# Nanobody variants against a DUF1653 domain-containing protein

The target was a DUF1653 domain-containing protein from Alphaproteobacteria: MGIEGRFLDRFHRLPNGYCLGRYQGRRWGVTKKAAKDERRFWLYAEELGGSDFVSLNLYRGSQGRFYLRPCEMAEAKVRRFVLGFHPEPHRIS

The starting binder was a nanobody, numbered sequentially along its chain: QLQLVESGGGLVQAGGSMRLSCAASRNFDDDRVGWHRQAPGKQRELVAKILYDHASYADSVKGRFTISRDNTKNTVYLQMNSLKVEDTAVYYCAALDIFPRQLYWGQGTQVTVSS

All structures and binding effects described here were predicted by computation, and none was measured.

## CDR1, CDR2 and CDR3

The first trial combined binder swaps R32N in CDR1 and A55G in CDR2, which were predicted to hurt binding severely. R32 had formed a salt bridge with target E46, whereas A55 had no steady contact. The variant could not be placed reliably, so the cause remained unclear. The starting design stayed as the reference, the best design so far, on which each new trial was built.

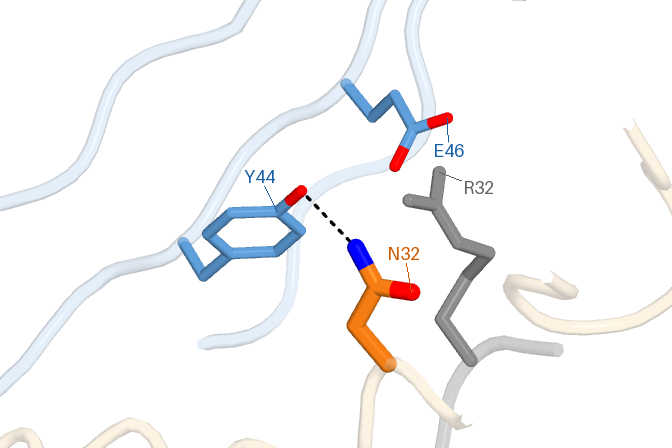
R32N beside target Y44 and E46, with the old side chain in gray, the new one in orange and target residues in blue. Only one of the repeated predictions is pictured each time, with dashes for its possible hydrogen bonds; only those that persist from model to model count as bonds in the text.

The next pair, D29I in CDR1 and P100T in CDR3, greatly strengthened the modelled interaction, and both swaps were carried forward. Neither position steadily touched the target before or after, and binder F99 lost its packing against target L43 and Y44. The contacts did not explain the gain, although a change in loop shape may have contributed.

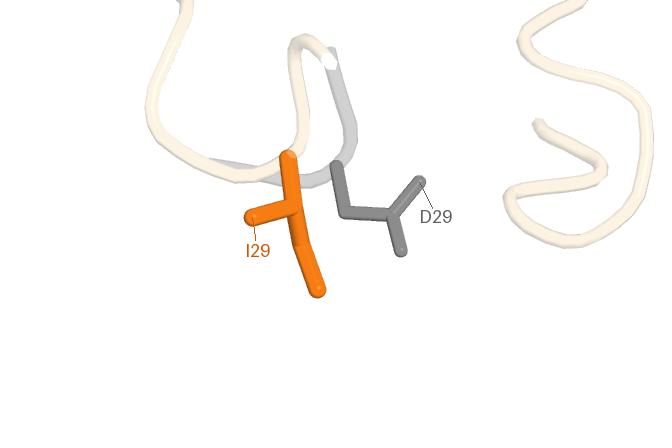
D29I, with no target residue close enough to be drawn.

Following S56D in CDR2 and F99Y in CDR3, predicted affinity was roughly maintained, and the reference was kept. Like serine, the aspartate packed against target L48 and hydrogen-bonded to the backbone of target G49. The tyrosine retained the contacts with target K33 and W42 but lost that with T31.

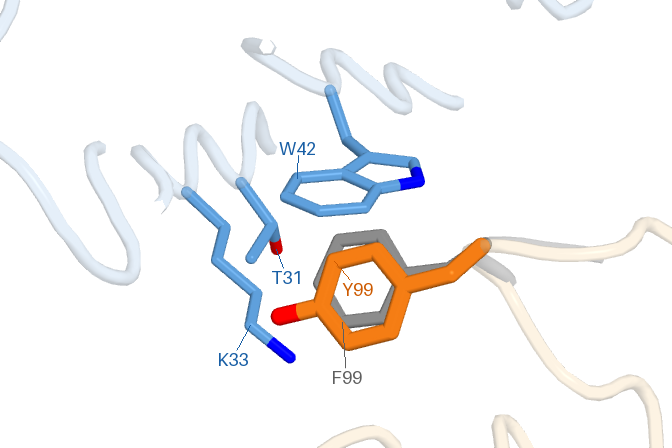
F99Y with target T31, K33 and W42.

## CDR3 and the target strands

The binder with L96Q and R101K was a far weaker predicted hit than the reference. L96 had rested on target Y44 and R101 on target F53, but no dependable pose emerged for the variant. Polar glutamine may have been a poor substitute for leucine against an aromatic ring, though its effect was not isolated.

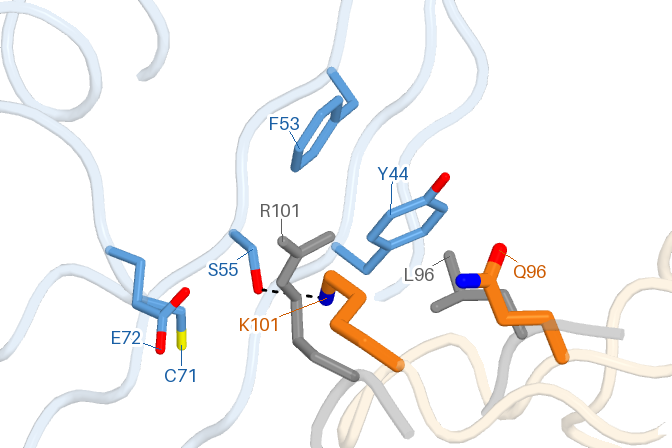
R101K and L96Q with target Y44, F53, S55, C71 and E72.

R101L with Q102P seemed, in the predictions, to hurt binding. The leucine lay against target S55 and C71, whereas the arginine had met F53. Binder position 102 made no steady contact in either form, but proline restricts the backbone and could have altered how the loop presented its neighbour.

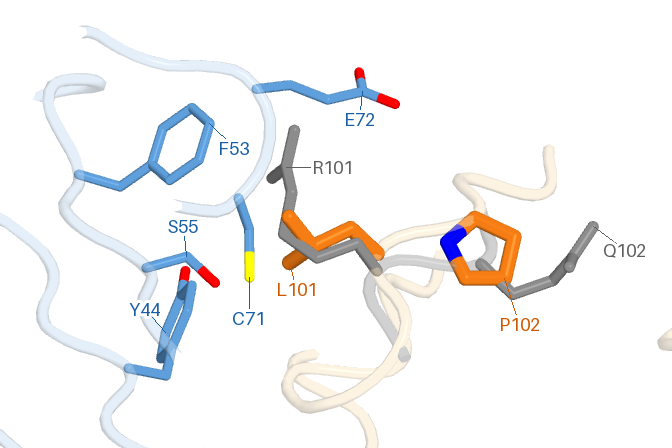
R101L and Q102P with target Y44, F53, S55, C71 and E72.

Paired instead with A55G, R101L strengthened the computed interaction, and both swaps entered the reference. The leucine now packed against target Y44 and S55, a reasonable setting for a hydrophobic side chain, while binder G55 made no steady contact. The contrast with the previous trial could reflect the absence of the proline, a benefit from the glycine, or both.

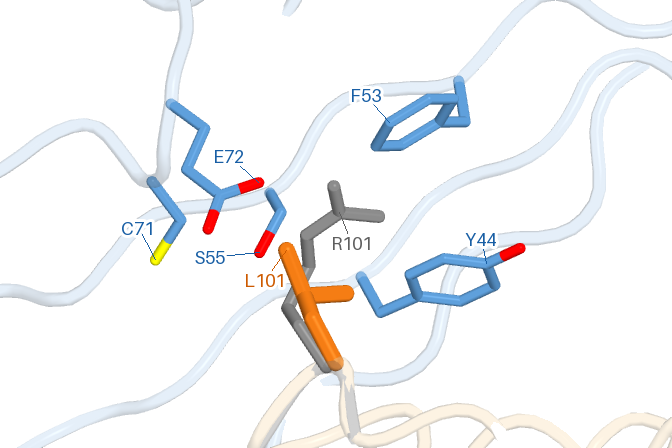
R101L with target Y44, F53, S55, C71 and E72.

## Target E46 and the adjoining loop

Predicted affinity fell sharply after R32Q and F99Y. Glutamine exchanged the salt bridge for hydrogen bonds to target Y44 and E46, and the tyrosine again lacked the contact with target T31. Since F99Y had been tolerated alongside S56D, a poor fit of glutamine was the likelier cause, though the background differed.

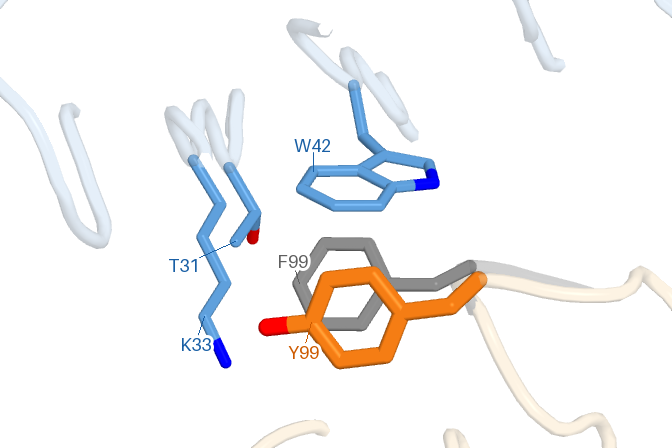
F99Y beside target T31, K33 and W42.

S56V alone gave a weaker predicted hit than the reference. Valine preserved the packing against target L48 but lost the hydrogen bond to the backbone of target G49. Serine and aspartate had both supported that bond, suggesting that a small polar residue suited this exposed stretch of backbone.

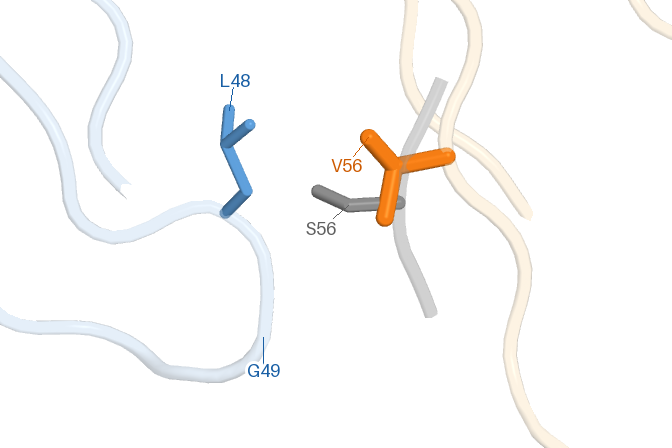
S56V with target L48 and G49.

The CDR2 swap K49R, together with F99Y, appeared to hurt modelled binding badly. Arginine reproduced the contacts of lysine: packing and a salt bridge with target E46, and hydrogen bonds to the backbone of target E47 and G50. The tyrosine once more missed target T31. These contacts did not account for so large a loss, although the bulkier arginine may have fitted less comfortably.

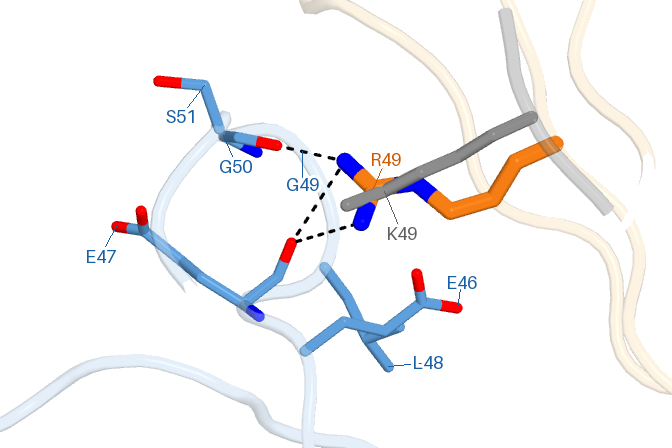
K49R with target residues E46 through S51.

## The surface around target Y44

The single CDR3 swap I98G greatly weakened the predicted interaction. Isoleucine had spanned target T31 and Y44, and the glycine variant had no reliable pose. Removing the side chain presumably cost that packing and may also have loosened the loop.

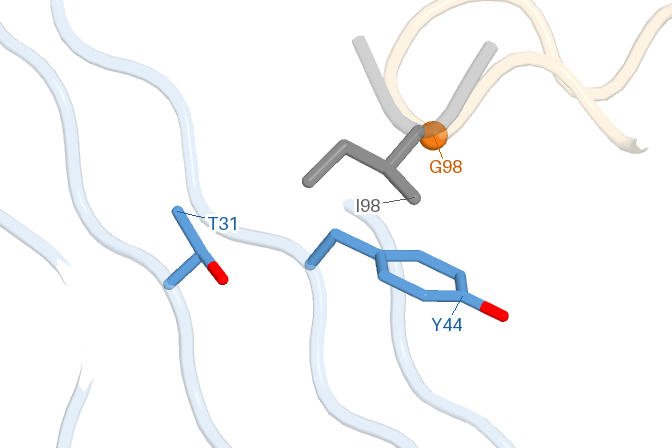
I98G with target T31 and Y44.

With I98Y, computed affinity also dropped steeply, and the binder again could not be positioned with confidence. Taken with the glycine result, this suggested that the space over target T31 and Y44 suited a medium-sized aliphatic side chain better than a large aromatic one or none.

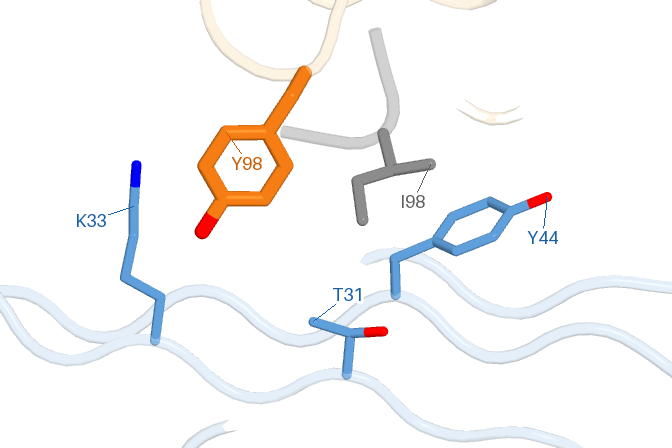
I98Y laid onto the earlier design's pose, with target T31, K33 and Y44.

The binder carrying Y52P in CDR2 and L96F in CDR3 was expected to be a much weaker hit. Y52 had packed against target Y18 and T31, and L96 against target Y44, but the variant's placement was too uncertain to assign new contacts. Proline could have distorted CDR2, or phenylalanine could have crowded the strand surface.

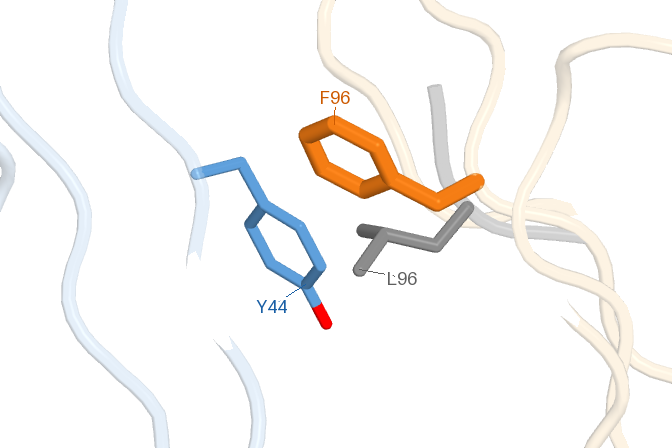
L96F laid onto the earlier design's pose, with target Y44.

S56R with L96G was predicted to damage binding heavily and yielded no trustworthy pose. Glycine removed the side chain that had met target Y44, while arginine put a long, charged group where serine had engaged target L48 and G49. Either change could have been responsible.

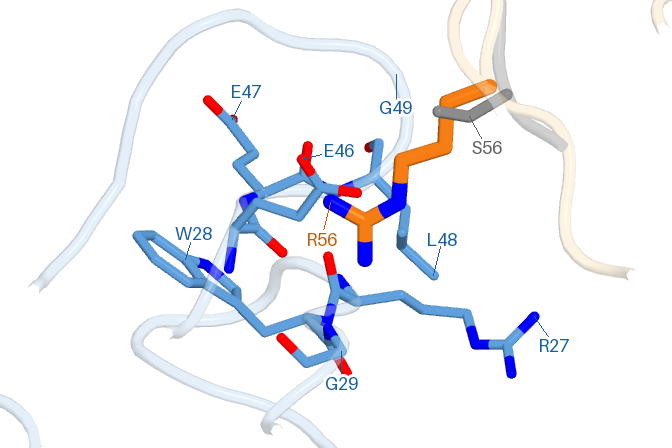
S56R laid onto the earlier design's pose, with target residues including R27, E47, L48 and G49.

## CDR2 between target Y18 and E46

After the CDR2 swaps L51F and Y57F, predicted affinity decreased greatly. Phenylalanine 51 kept the leucine's contacts with target Y18 and Y44 and added G29 and E46, while binder position 57 lost a glancing contact with target G49. Binder H54 also replaced S56 against target L48. The larger ring may have disturbed the seating of CDR2 despite touching more of the target.

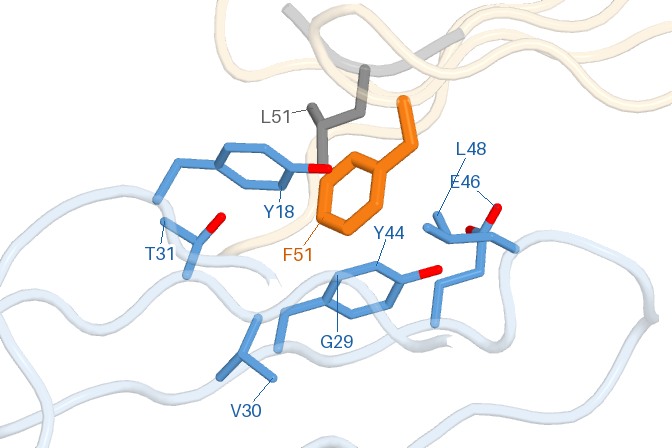
L51F with target residues including Y18, G29, Y44 and E46.

K49L alone produced a far weaker hit in the predictions. The salt bridge to target E46 and the hydrogen bonds to the backbone of target E47 and G50 disappeared, and leucine lay against target Y18 and L48 instead. The pose shifted, bringing binder framework residues E45 and L46 onto the target, while binder Y52 and H54 left target Y18 and binder S56 left target L48. The lysine's polar contacts therefore appeared to hold CDR2 in register.

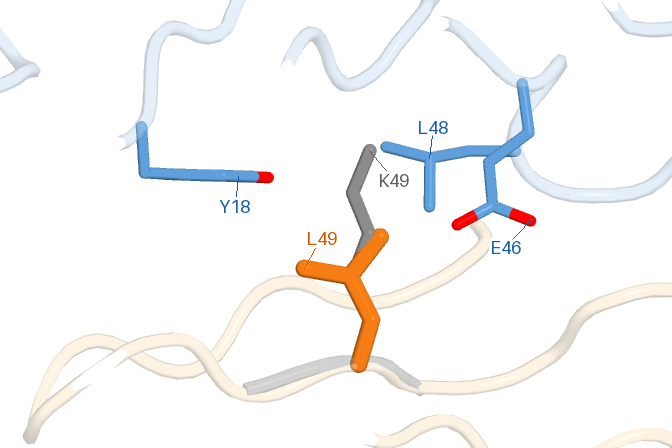
K49L with target Y18, E46 and L48, the old binder laid onto the new pose.

## Along the strand from target W42 to E46

R32N combined with F99W seemed to help modelled binding, and both swaps were retained. Asparagine replaced the salt bridge with hydrogen bonds to target Y44 and E46, and tryptophan kept the packing against target T31, K33 and W42. Binder L46, L51 and L101 gained contacts with target G50, E46 and F53, respectively, while binder K49 stopped packing against E46 but kept its salt bridge.

The broader indole ring may have covered the strands more fully, but neither swap was tested alone. R32N had also been part of the first trial, and glutamine had reached the same partners, so the effect of position 32 probably depended on side-chain length and the surrounding sequence.

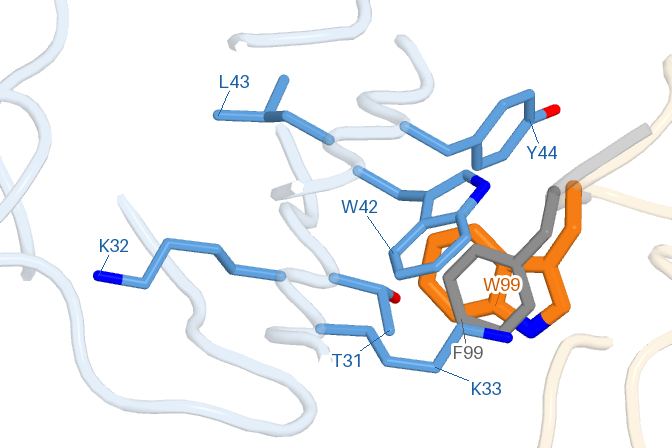
F99W with target residues including T31, K33 and W42.

D97N in CDR3 strengthened the predicted interaction and joined the reference. Neither aspartate nor asparagine steadily touched the target, so the contacts offered no explanation. Removing a negative charge may have acted through loop conformation or longer-range electrostatics.

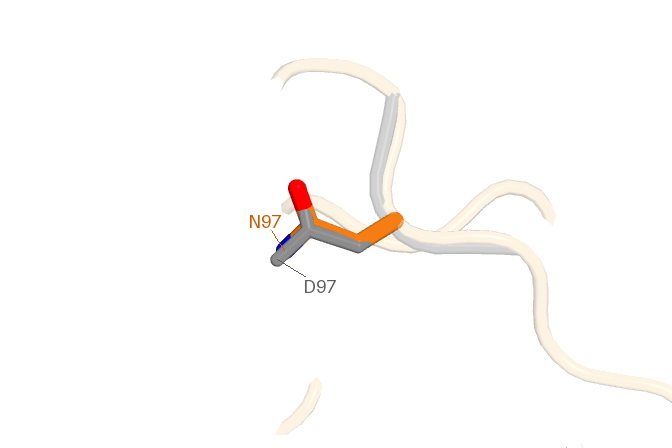
D97N, with no target residue near enough to be drawn.

Following K49R and Y52L, computed affinity fell far below that of the reference, and the binder adopted a different pose. Arginine kept a salt bridge with target E46 and packed against target Y44, but lost the backbone hydrogen bonds. Leucine 52 met target T31, K33 and W42, whereas tyrosine had met Y18 and T31. Both trials containing K49R thus fared poorly, although neither isolated it.

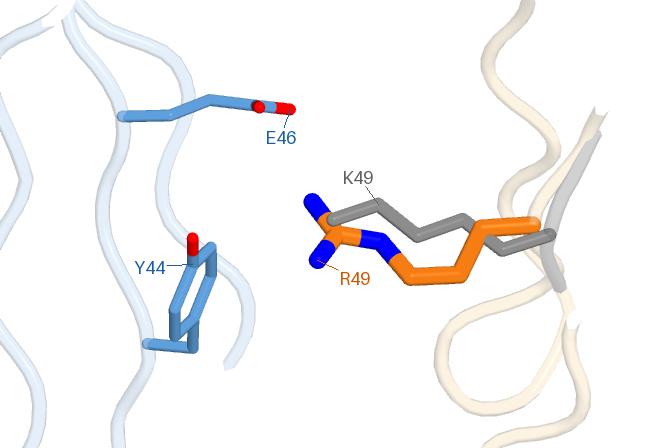
K49R with target Y44 and E46, the old binder laid onto the new pose.

## The interface as a whole

The best design carried D29I, R32N, A55G, D97N, F99W, P100T and R101L, and was predicted to bind far better than the start, with a confidently modelled interface.

Its sequence was: QLQLVESGGGLVQAGGSMRLSCAASRNFIDDNVGWHRQAPGKQRELVAKILYDHGSYADSVKGRFTISRDNTKNTVYLQMNSLKVEDTAVYYCAALNIWTLQLYWGQGTQVTVSS

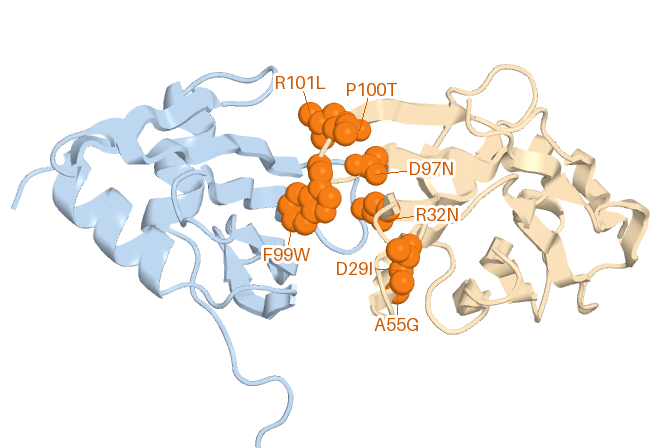
The final complex, with the target in pale blue, the binder in pale orange and side chains that differ from the start as orange spheres.

The predictions favored a binder that combined polar contacts around target E46 with hydrophobic packing across the strands. In CDR2, this meant lysine at 49 to reach target E46 and the adjoining backbone, and a small hydrogen-bonding residue at 56, with L51, Y52 and H54 covering target Y18. In CDR3, it meant medium-sized aliphatic side chains at 96, 98 and 101 around target Y44, and tryptophan or phenylalanine at 99 over target T31, K33 and W42. Binder position 32 could engage target E46 through arginine or, alongside W99, asparagine. Away from direct contact, the predictions preferred N97 to aspartate and favored I29 and T100 as a pair.

The clearest changes to avoid were leucine at 49, glycine or tyrosine at 98 and, less severely, valine at 56. Paired swaps also cautioned against arginine at 49, glutamine at 32, proline at 102 and the replacements tried at 51, 52 and 96, although their individual effects on predicted binding remained unresolved.